# Fitting a helical minibinder to a DUF1492 protein

The target is a DUF1492 domain-containing protein from Facklamia hominis, possibly one domain of a larger chain. Its site is mostly helical, with a long stretch of greasy and charged side chains beside an aromatic patch and a tail.

Target sequence: MKVTSNISPFPKQKTLSSTTEDTLIKMLDLSEQINQYIDRVVDLKKEINEAIIALGNEEEKTILEKRYVCFIVWEQIALDMGYSLQNCFKIHKRALSNIEVTS

The starting binder has 66 residues, forming two helices joined by a loop: MLSEREKKIEALKREIREMEEMRSNLIYPYEKYEISGEDEKQFFILLRKIEKFLRELRRMLRKAEQ

Here is the predicted structure of the unmutated complex.
């Protein structure tokens, strides 16, 4: 009697050797580490945003929002506010001295 | 599903670009005025935090691209 072959529908993807499986596990672990660190970066950005919103001085808040939230270039910020670049930089420095970021 | 690895690499690159831009935004006005003084404590705290995050993001990107 001829024996029916018992071939699985897919070969067990021999690409999943123990070395290949170890590589996949390390990649998944690295992926989780990446996710955790990106979450920490998002937390830093949120802290910065909240610190900007908490500023009492409207010019300081506006300059930081335009630059760090909206990513508007310095020359356009100066045009928007009707200030020189030097004045914008002075306000920016004052805003940073008033901001609260935990270490 | 087409590549979780590629998605992670793109996320890392995006975060690196944004952190680099934030760093440049902090430094550029400072270079224009050569400002020194004790009232810049928050500037240096924030700069050090950004540089720490950049080092770690770049390290993870190198690992992910290997």
């Amino acid at each position: 009697m001829k024996v029916t072959s018992n071939i699985s529908p897919f070969p067990k993807q021999k690409t999943l050797s123990s070395t290949t499986e170890d590589t996949l596990i390390k990649m998944l672990d690295l992926s989780e580490q990446i996710n955790q660190y990106i979450d920490r970066v998002v937390d830093l950005k949120k802290e910065i945003n909240e610190a900007i919103i908490a500023l009492g001085n409207e010019e300081e808040k506006t300059i930081l929002e335009k630059r760090y939230v909206c990513f508007i270039v310095w020359e356009q910020i100066a045009l928007d506010m009707g200030y020189s670049l030097q004045n914008c930089f002075k306000i920016h420095k004052r805003a940073l001295s008033n901001i609260e970021v935990t270490s | 599903m087409l590549s979780e690895r590629e998605k992670k690499i793109e996320a890392l690159k995006r975060e690196i670009r944004e952190m680099e831009e934030m760093r440049s935004n902090l430094i550029y006005p400072y270079e224009k005025y050569e400002i020194s003084g004790e009232d810049e404590k928050q500037f240096f705290i924030l700069l050090r935090k950004i540089e720490k995050f950049l080092r770690e993001l770049r390290r993870m990107l190198r690992k992910a691209e290997q």

The effect of each swap is inferred from a model, so structures and outcomes alike are computed, not measured. Each candidate is built on the best design so far, called the reference, and compared with it.

## The target's tail

What comes of E to G at position 34 with Q to N at position 42? Binder E34, in the loop, has no steady partner, while Q42 touches target L96 and hydrogen-bonds to the backbone of V101. The candidate scores above the start and becomes the reference. N42 bonds to the target backbone at L96 and I99 and packs against I99 and V101. The shorter amide may fit the tail better, though the glycine could also contribute.

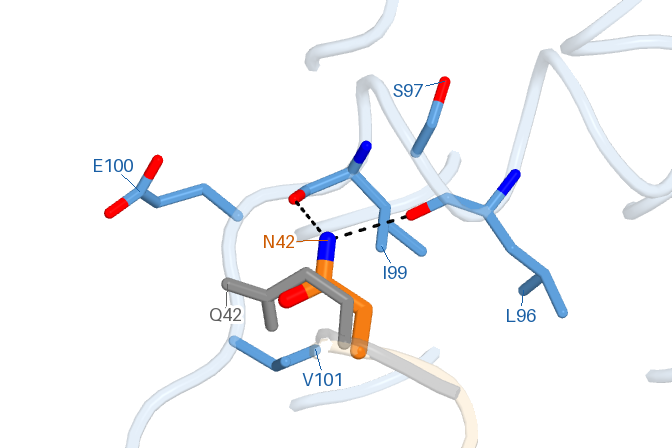
Q to N at position 42 near target L96, I99 and V101, with the old side chain gray, the new one orange and target residues blue. The close-ups each come from a single predicted structure, whose polar contacts are dashed; the discussion ignores those that don't recur across predictions.

## The first helix and the aromatic patch

How does M to V at position 22 fare, given that this methionine rests on target I48? It is expected to hurt badly. V22 touches target F71 instead, and binder P29 and F53 lose contacts too. A short, branched side chain probably fills this space poorly.

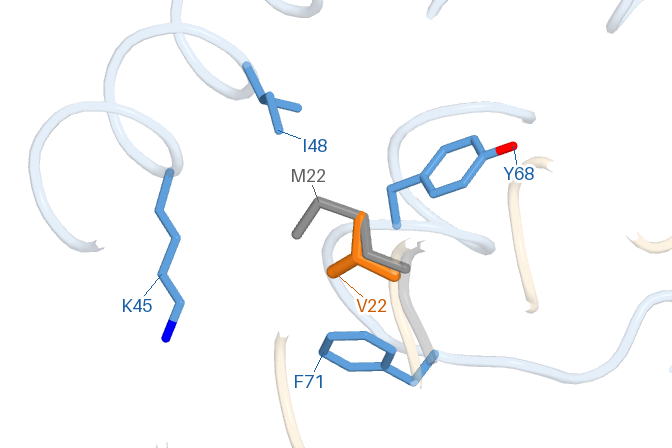
M to V at position 22, with target I48, Y68 and F71.

What about P to E at position 29, F to M at 43 and L to V at 46? The proline lies against target W74, F89 and H92, the phenylalanine against L96, and the leucine against I48 and V101. This candidate scores far below the reference, and the model cannot place it reliably. Disturbing several nonpolar contacts may be the cause, but no swap can be singled out.

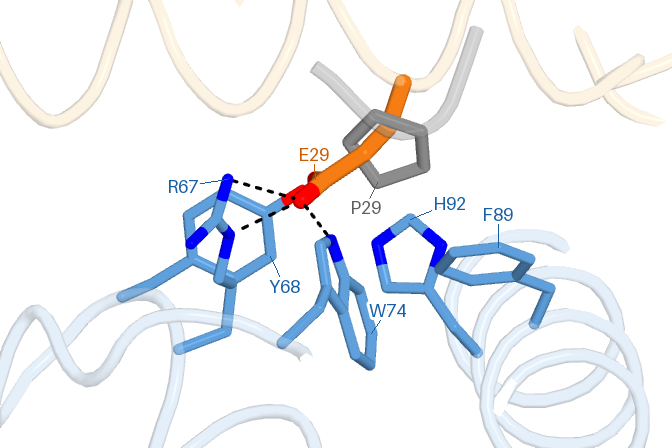
P to E at position 29, with target W74, F89 and H92.

Does L to V at position 12 matter, where the leucine meets target I34? The candidate is expected to be a weaker binder. Valine keeps that contact, but binder M22 parts from target I48. Leucine's extra reach may help seat the first helix.

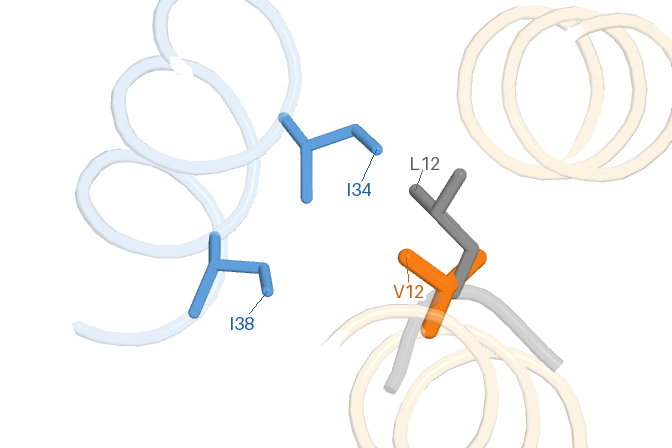
L to V at position 12, with target I34 and I38.

What does N to D at position 25 do? The asparagine packs against target R67 and Y68, hydrogen-bonding to R67 and, through a backbone link, to Y68. The model finds the candidate less likely to bind, even though D25 keeps the packing and forms a salt bridge with R67. Sheltering a charge from water here may cost more than the pairing returns.

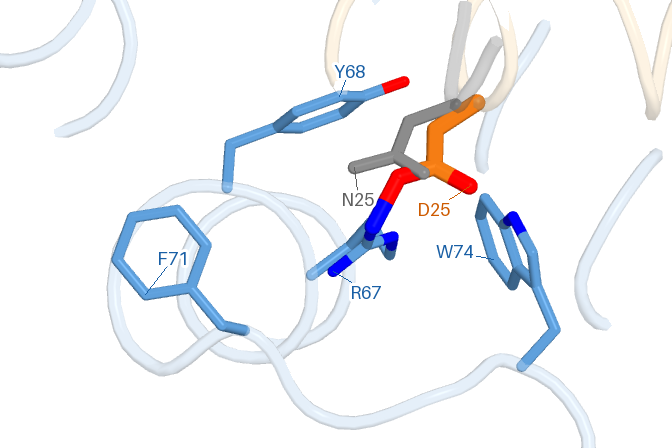
N to D at position 25, with target R67, Y68 and W74.

And E to W at position 21, P to L at 29 and D to Y at 39? Binder E21 grazes target F71, P29 sits on the W74, F89 and H92 rings, and D39 brushes S97. The result is far below the reference, with no dependable placement. Every replacement is bulkier, so crowding is plausible, though the culprit is unknown.

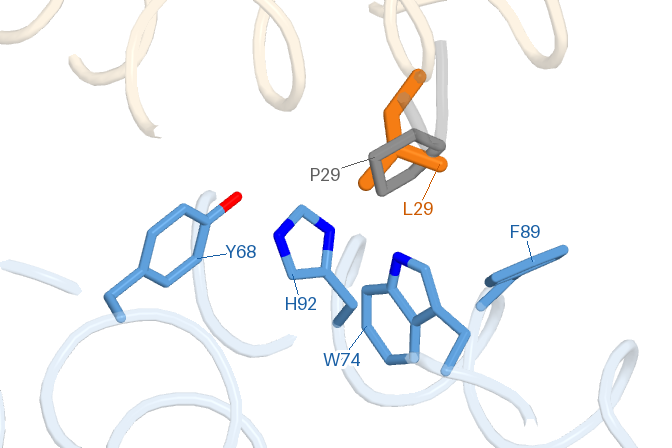
P to L at position 29, with target W74, F89 and H92.

## Along both helices

What happens with I to K at position 45 and L to R at 57? The isoleucine covers target V101, and the leucine covers Y37 and V41. The pair is expected to hurt greatly, and no convincing complex emerges. Both swaps put charge against nonpolar surface, so either could be responsible.

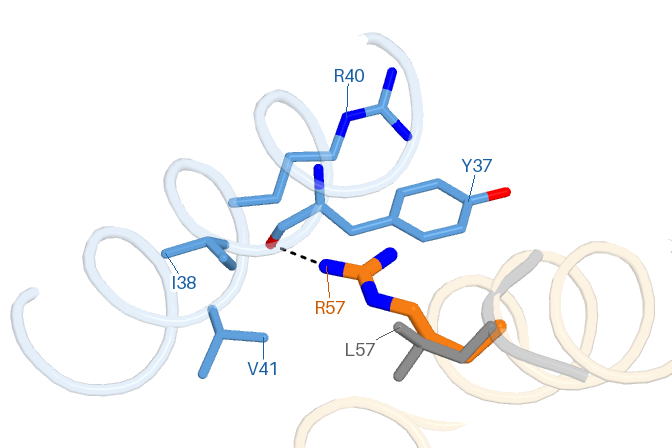
L to R at position 57, with target Y37, R40 and V41.

How about N to V at position 25, the residue hydrogen-bonded to target R67 and Y68? The candidate scores about level with the reference, which stays. Valine packs against both partners without those bonds. They therefore look dispensable, and aspartate's trouble was more likely its charge.

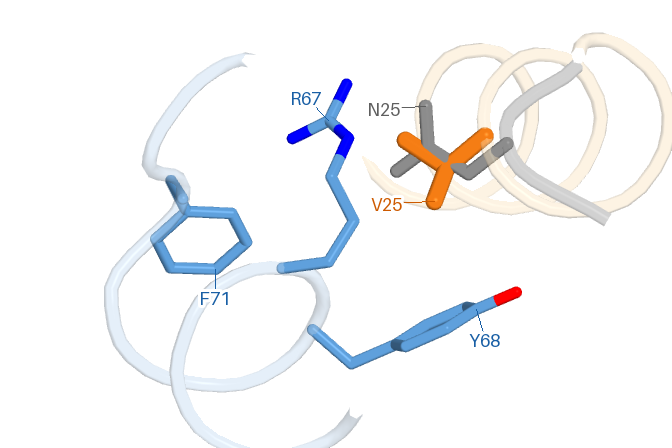
N to V at position 25, with target R67, Y68 and F71.

What follows from E to M at position 18, S to A at 36 and M to R at 60? Binder E18 forms a salt bridge with target K45, S36 skims K93, and M60 lies across Q33, I34 and Y37. By the model, binding becomes far less likely, and the binder's position is uncertain. Losing the salt bridge or adding charge beside target I34 could explain it.

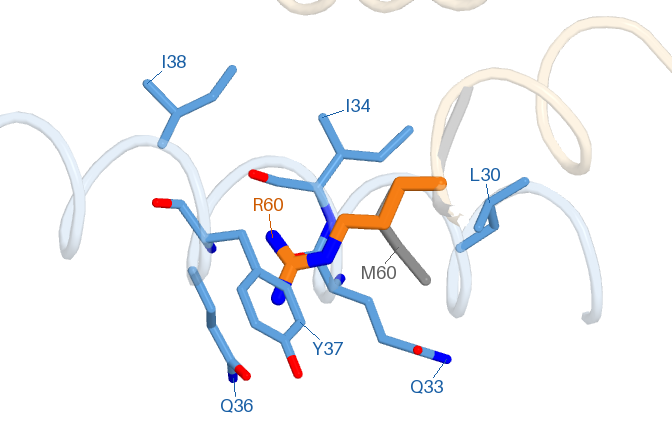
M to R at position 60, laid onto the earlier design's pose, with target Q33, I34 and Y37.

Where does K to M at position 8 lead? The lysine leans on target I34 and hydrogen-bonds to N35. The candidate scores below the reference. Methionine touches target S31 and I34 but loses the bond, suggesting that this spot prefers a polar tip.

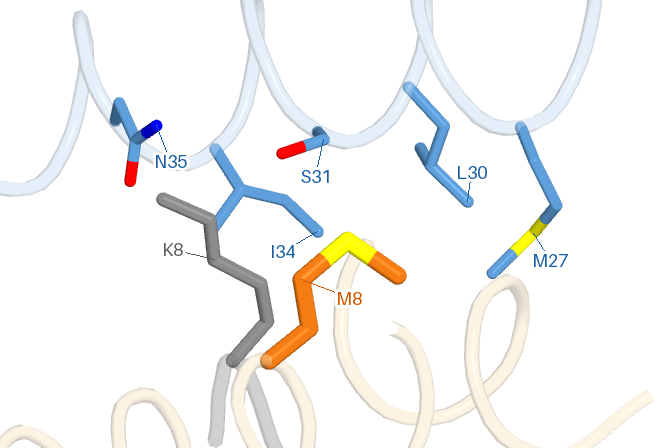
K to M at position 8, with target S31, I34 and N35.

## The two ends of the first helix

What is the effect of Y to M at position 30, where the ring touches target K93 and L96? Predicted binding is essentially unchanged, and the reference stands. Methionine keeps the L96 contact while others come and go elsewhere, so a ring seems optional.

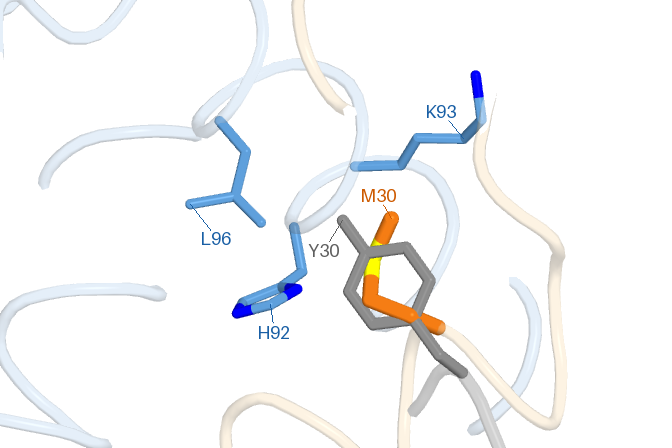
Y to M at position 30, with target H92, K93 and L96.

And Y to R at position 28, which rests against target W74 and F89? This swap is expected to help, and it is carried forward. Arginine keeps both contacts and adds a salt bridge with target E75, while binder E21 pairs with target R67. Its long chain can probably lie along the rings as its tip reaches the acid.

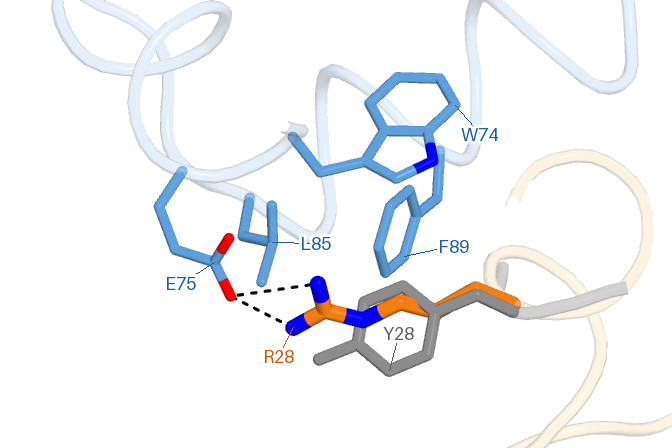
Y to R at position 28, with target W74, E75 and F89.

How do K to Q at position 8 and I to F at 35 fare? Binder K8 contacts target I34 and N35, while binder I35 has no steady partner. The candidate is expected to be a stronger binder and takes over as the reference. Q8 keeps those contacts and adds hydrogen bonds to the side chain and backbone of target S31. That fits a preference for a polar tip, although the phenylalanine, still without a steady partner, may act indirectly.

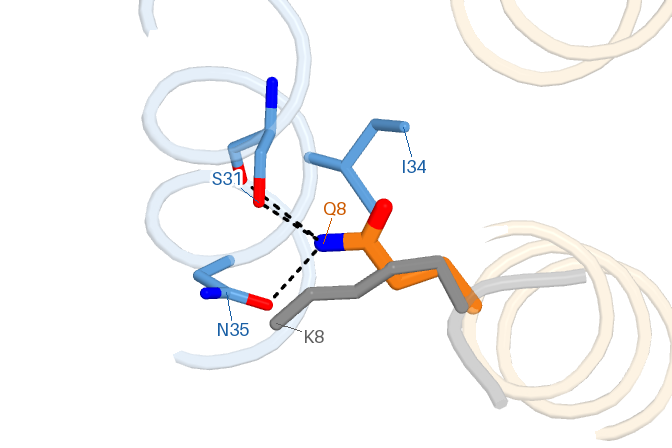
K to Q at position 8, with target S31, I34 and N35.

## The long target helix and its neighbors

What about R to I at position 48 with F to K at 53? The arginine has no lasting target contact, and the phenylalanine packs against target R40, V41 and L44. The candidate falls far below the reference. Lysine touches the same residues, isoleucine finds no partner, and distant binder R5 loses its hold on target M27 and L30. These contacts do not clearly explain the drop.

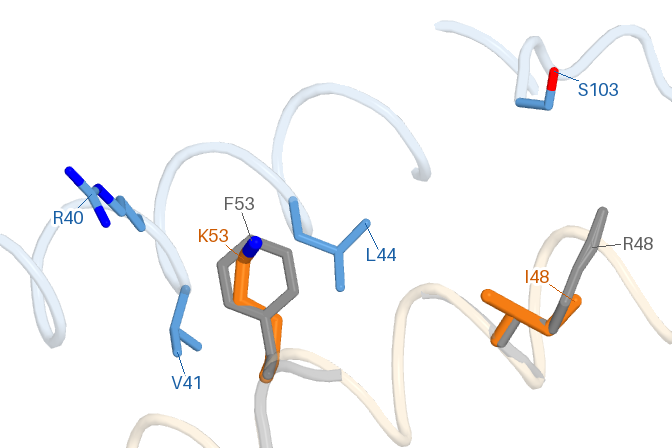
F to K at position 53 and R to I at 48, with target R40, V41, L44 and S103.

What results from E to D at position 15, E to K at 38 and F to R at 53? Binder E15 pairs with target K45, E38 touches S97, and F53 covers R40, V41 and L44. By the model this candidate is more likely to bind, so all three swaps join the reference. D15 trades its salt bridge for contact with target V41, and K38 only grazes the surface. R53 packs against target R40 and L44 and bonds to the R40 backbone, which may offset the neighboring like charges. Credit cannot be divided, but positive charge at 53 is evidently tolerable in this setting.

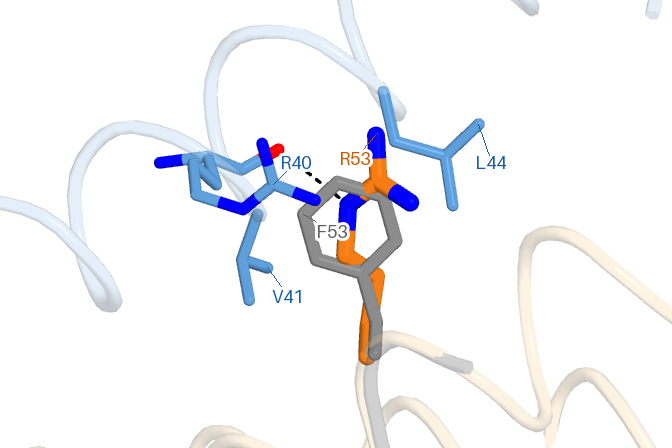
F to R at position 53, with target R40, V41 and L44.

How does the model treat N to G at position 25, P to G at 29 and D to A at 39? Binder N25 now contacts target R67, Y68 and W74, P29 sits on the aromatic patch, and D39 touches L96 and S97. The score hardly moves, and the reference is kept. G25 retains a backbone bond to W74, G29 only brushes the patch, and A39 keeps its packing. New contacts from binder E21 and L26 may compensate, and proline itself appears unnecessary.

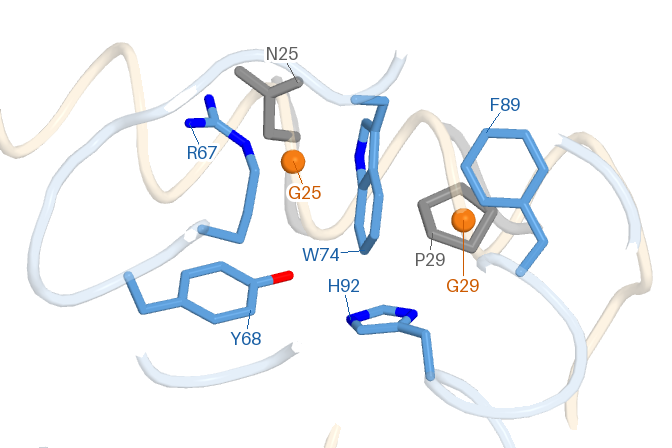
N to G at position 25 and P to G at 29, with target R67, W74, F89 and H92.

What does L to Y at position 57 bring, where leucine sits on target V41? The candidate is expected to be a much weaker binder. Tyrosine packs against target Y37 and bonds to the backbone at Y37 and V41, while contacts shift along the binder's first helix. The larger ring may push the binder out of its fit.

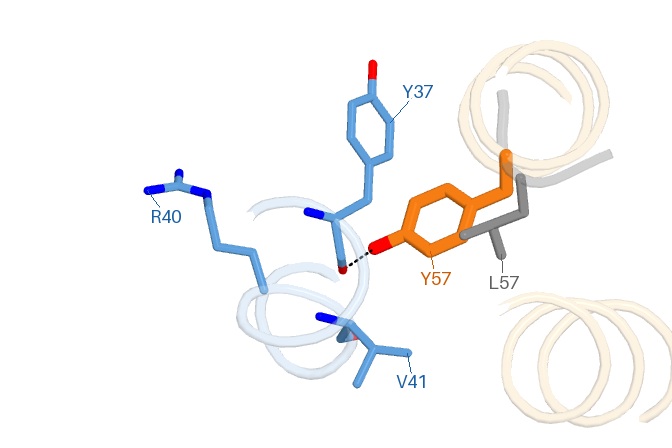
L to Y at position 57, with target Y37, R40 and V41.

## The complex as a whole

The best design is the reference that gained D15, K38 and R53, and it also carries Q8, R28, G34, F35 and N42. It scores far above the start, with a confidently predicted interface.

Its sequence: MLSEREKQIEALKRDIREMEEMRSNLIRPYEKYGFSGKDEKNFFILLRKIEKRLRELRRMLRKAEQ

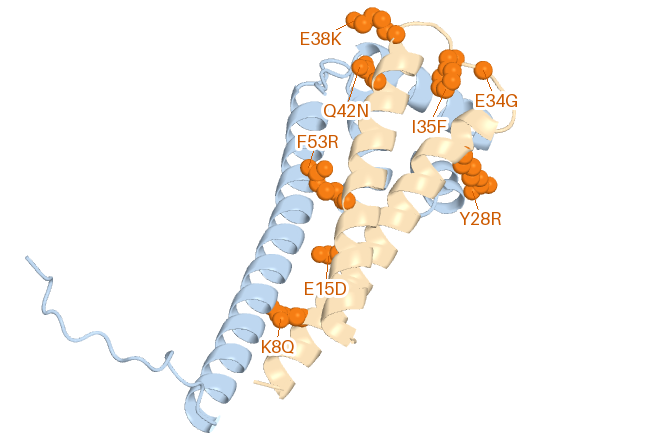
The final complex, with the target pale blue, the binder pale orange and side chains that differ from the start as orange spheres.

## What this target wants

The predictions favor well-sized nonpolar side chains along the target's long helix: binder L12 against I34 and I38, M22 against I48 and nearby Y68 and F71, and L57 against V41. Binder F43, I45, L46 and M60 also provide packing, although they were changed only in combinations.

Around that packing, the model favors polar groups with partners in reach. Arginine at 28, lying by target F89 and pairing with E75, has the clearest support. Glutamine at 8 by target S31 and N35, asparagine at 42 by the tail's backbone, and arginine at 53 by R40 all arrived alongside other swaps, so their individual value is less certain. Binder position 25 accepts small neutral residues, and position 30 takes tyrosine or methionine.

The predictions argue against valine at 12 or 22, methionine at 8, aspartate at 25 and tyrosine at 57. More tentatively, they discourage larger side chains at 29 and positive charge at 45, 57 or 60.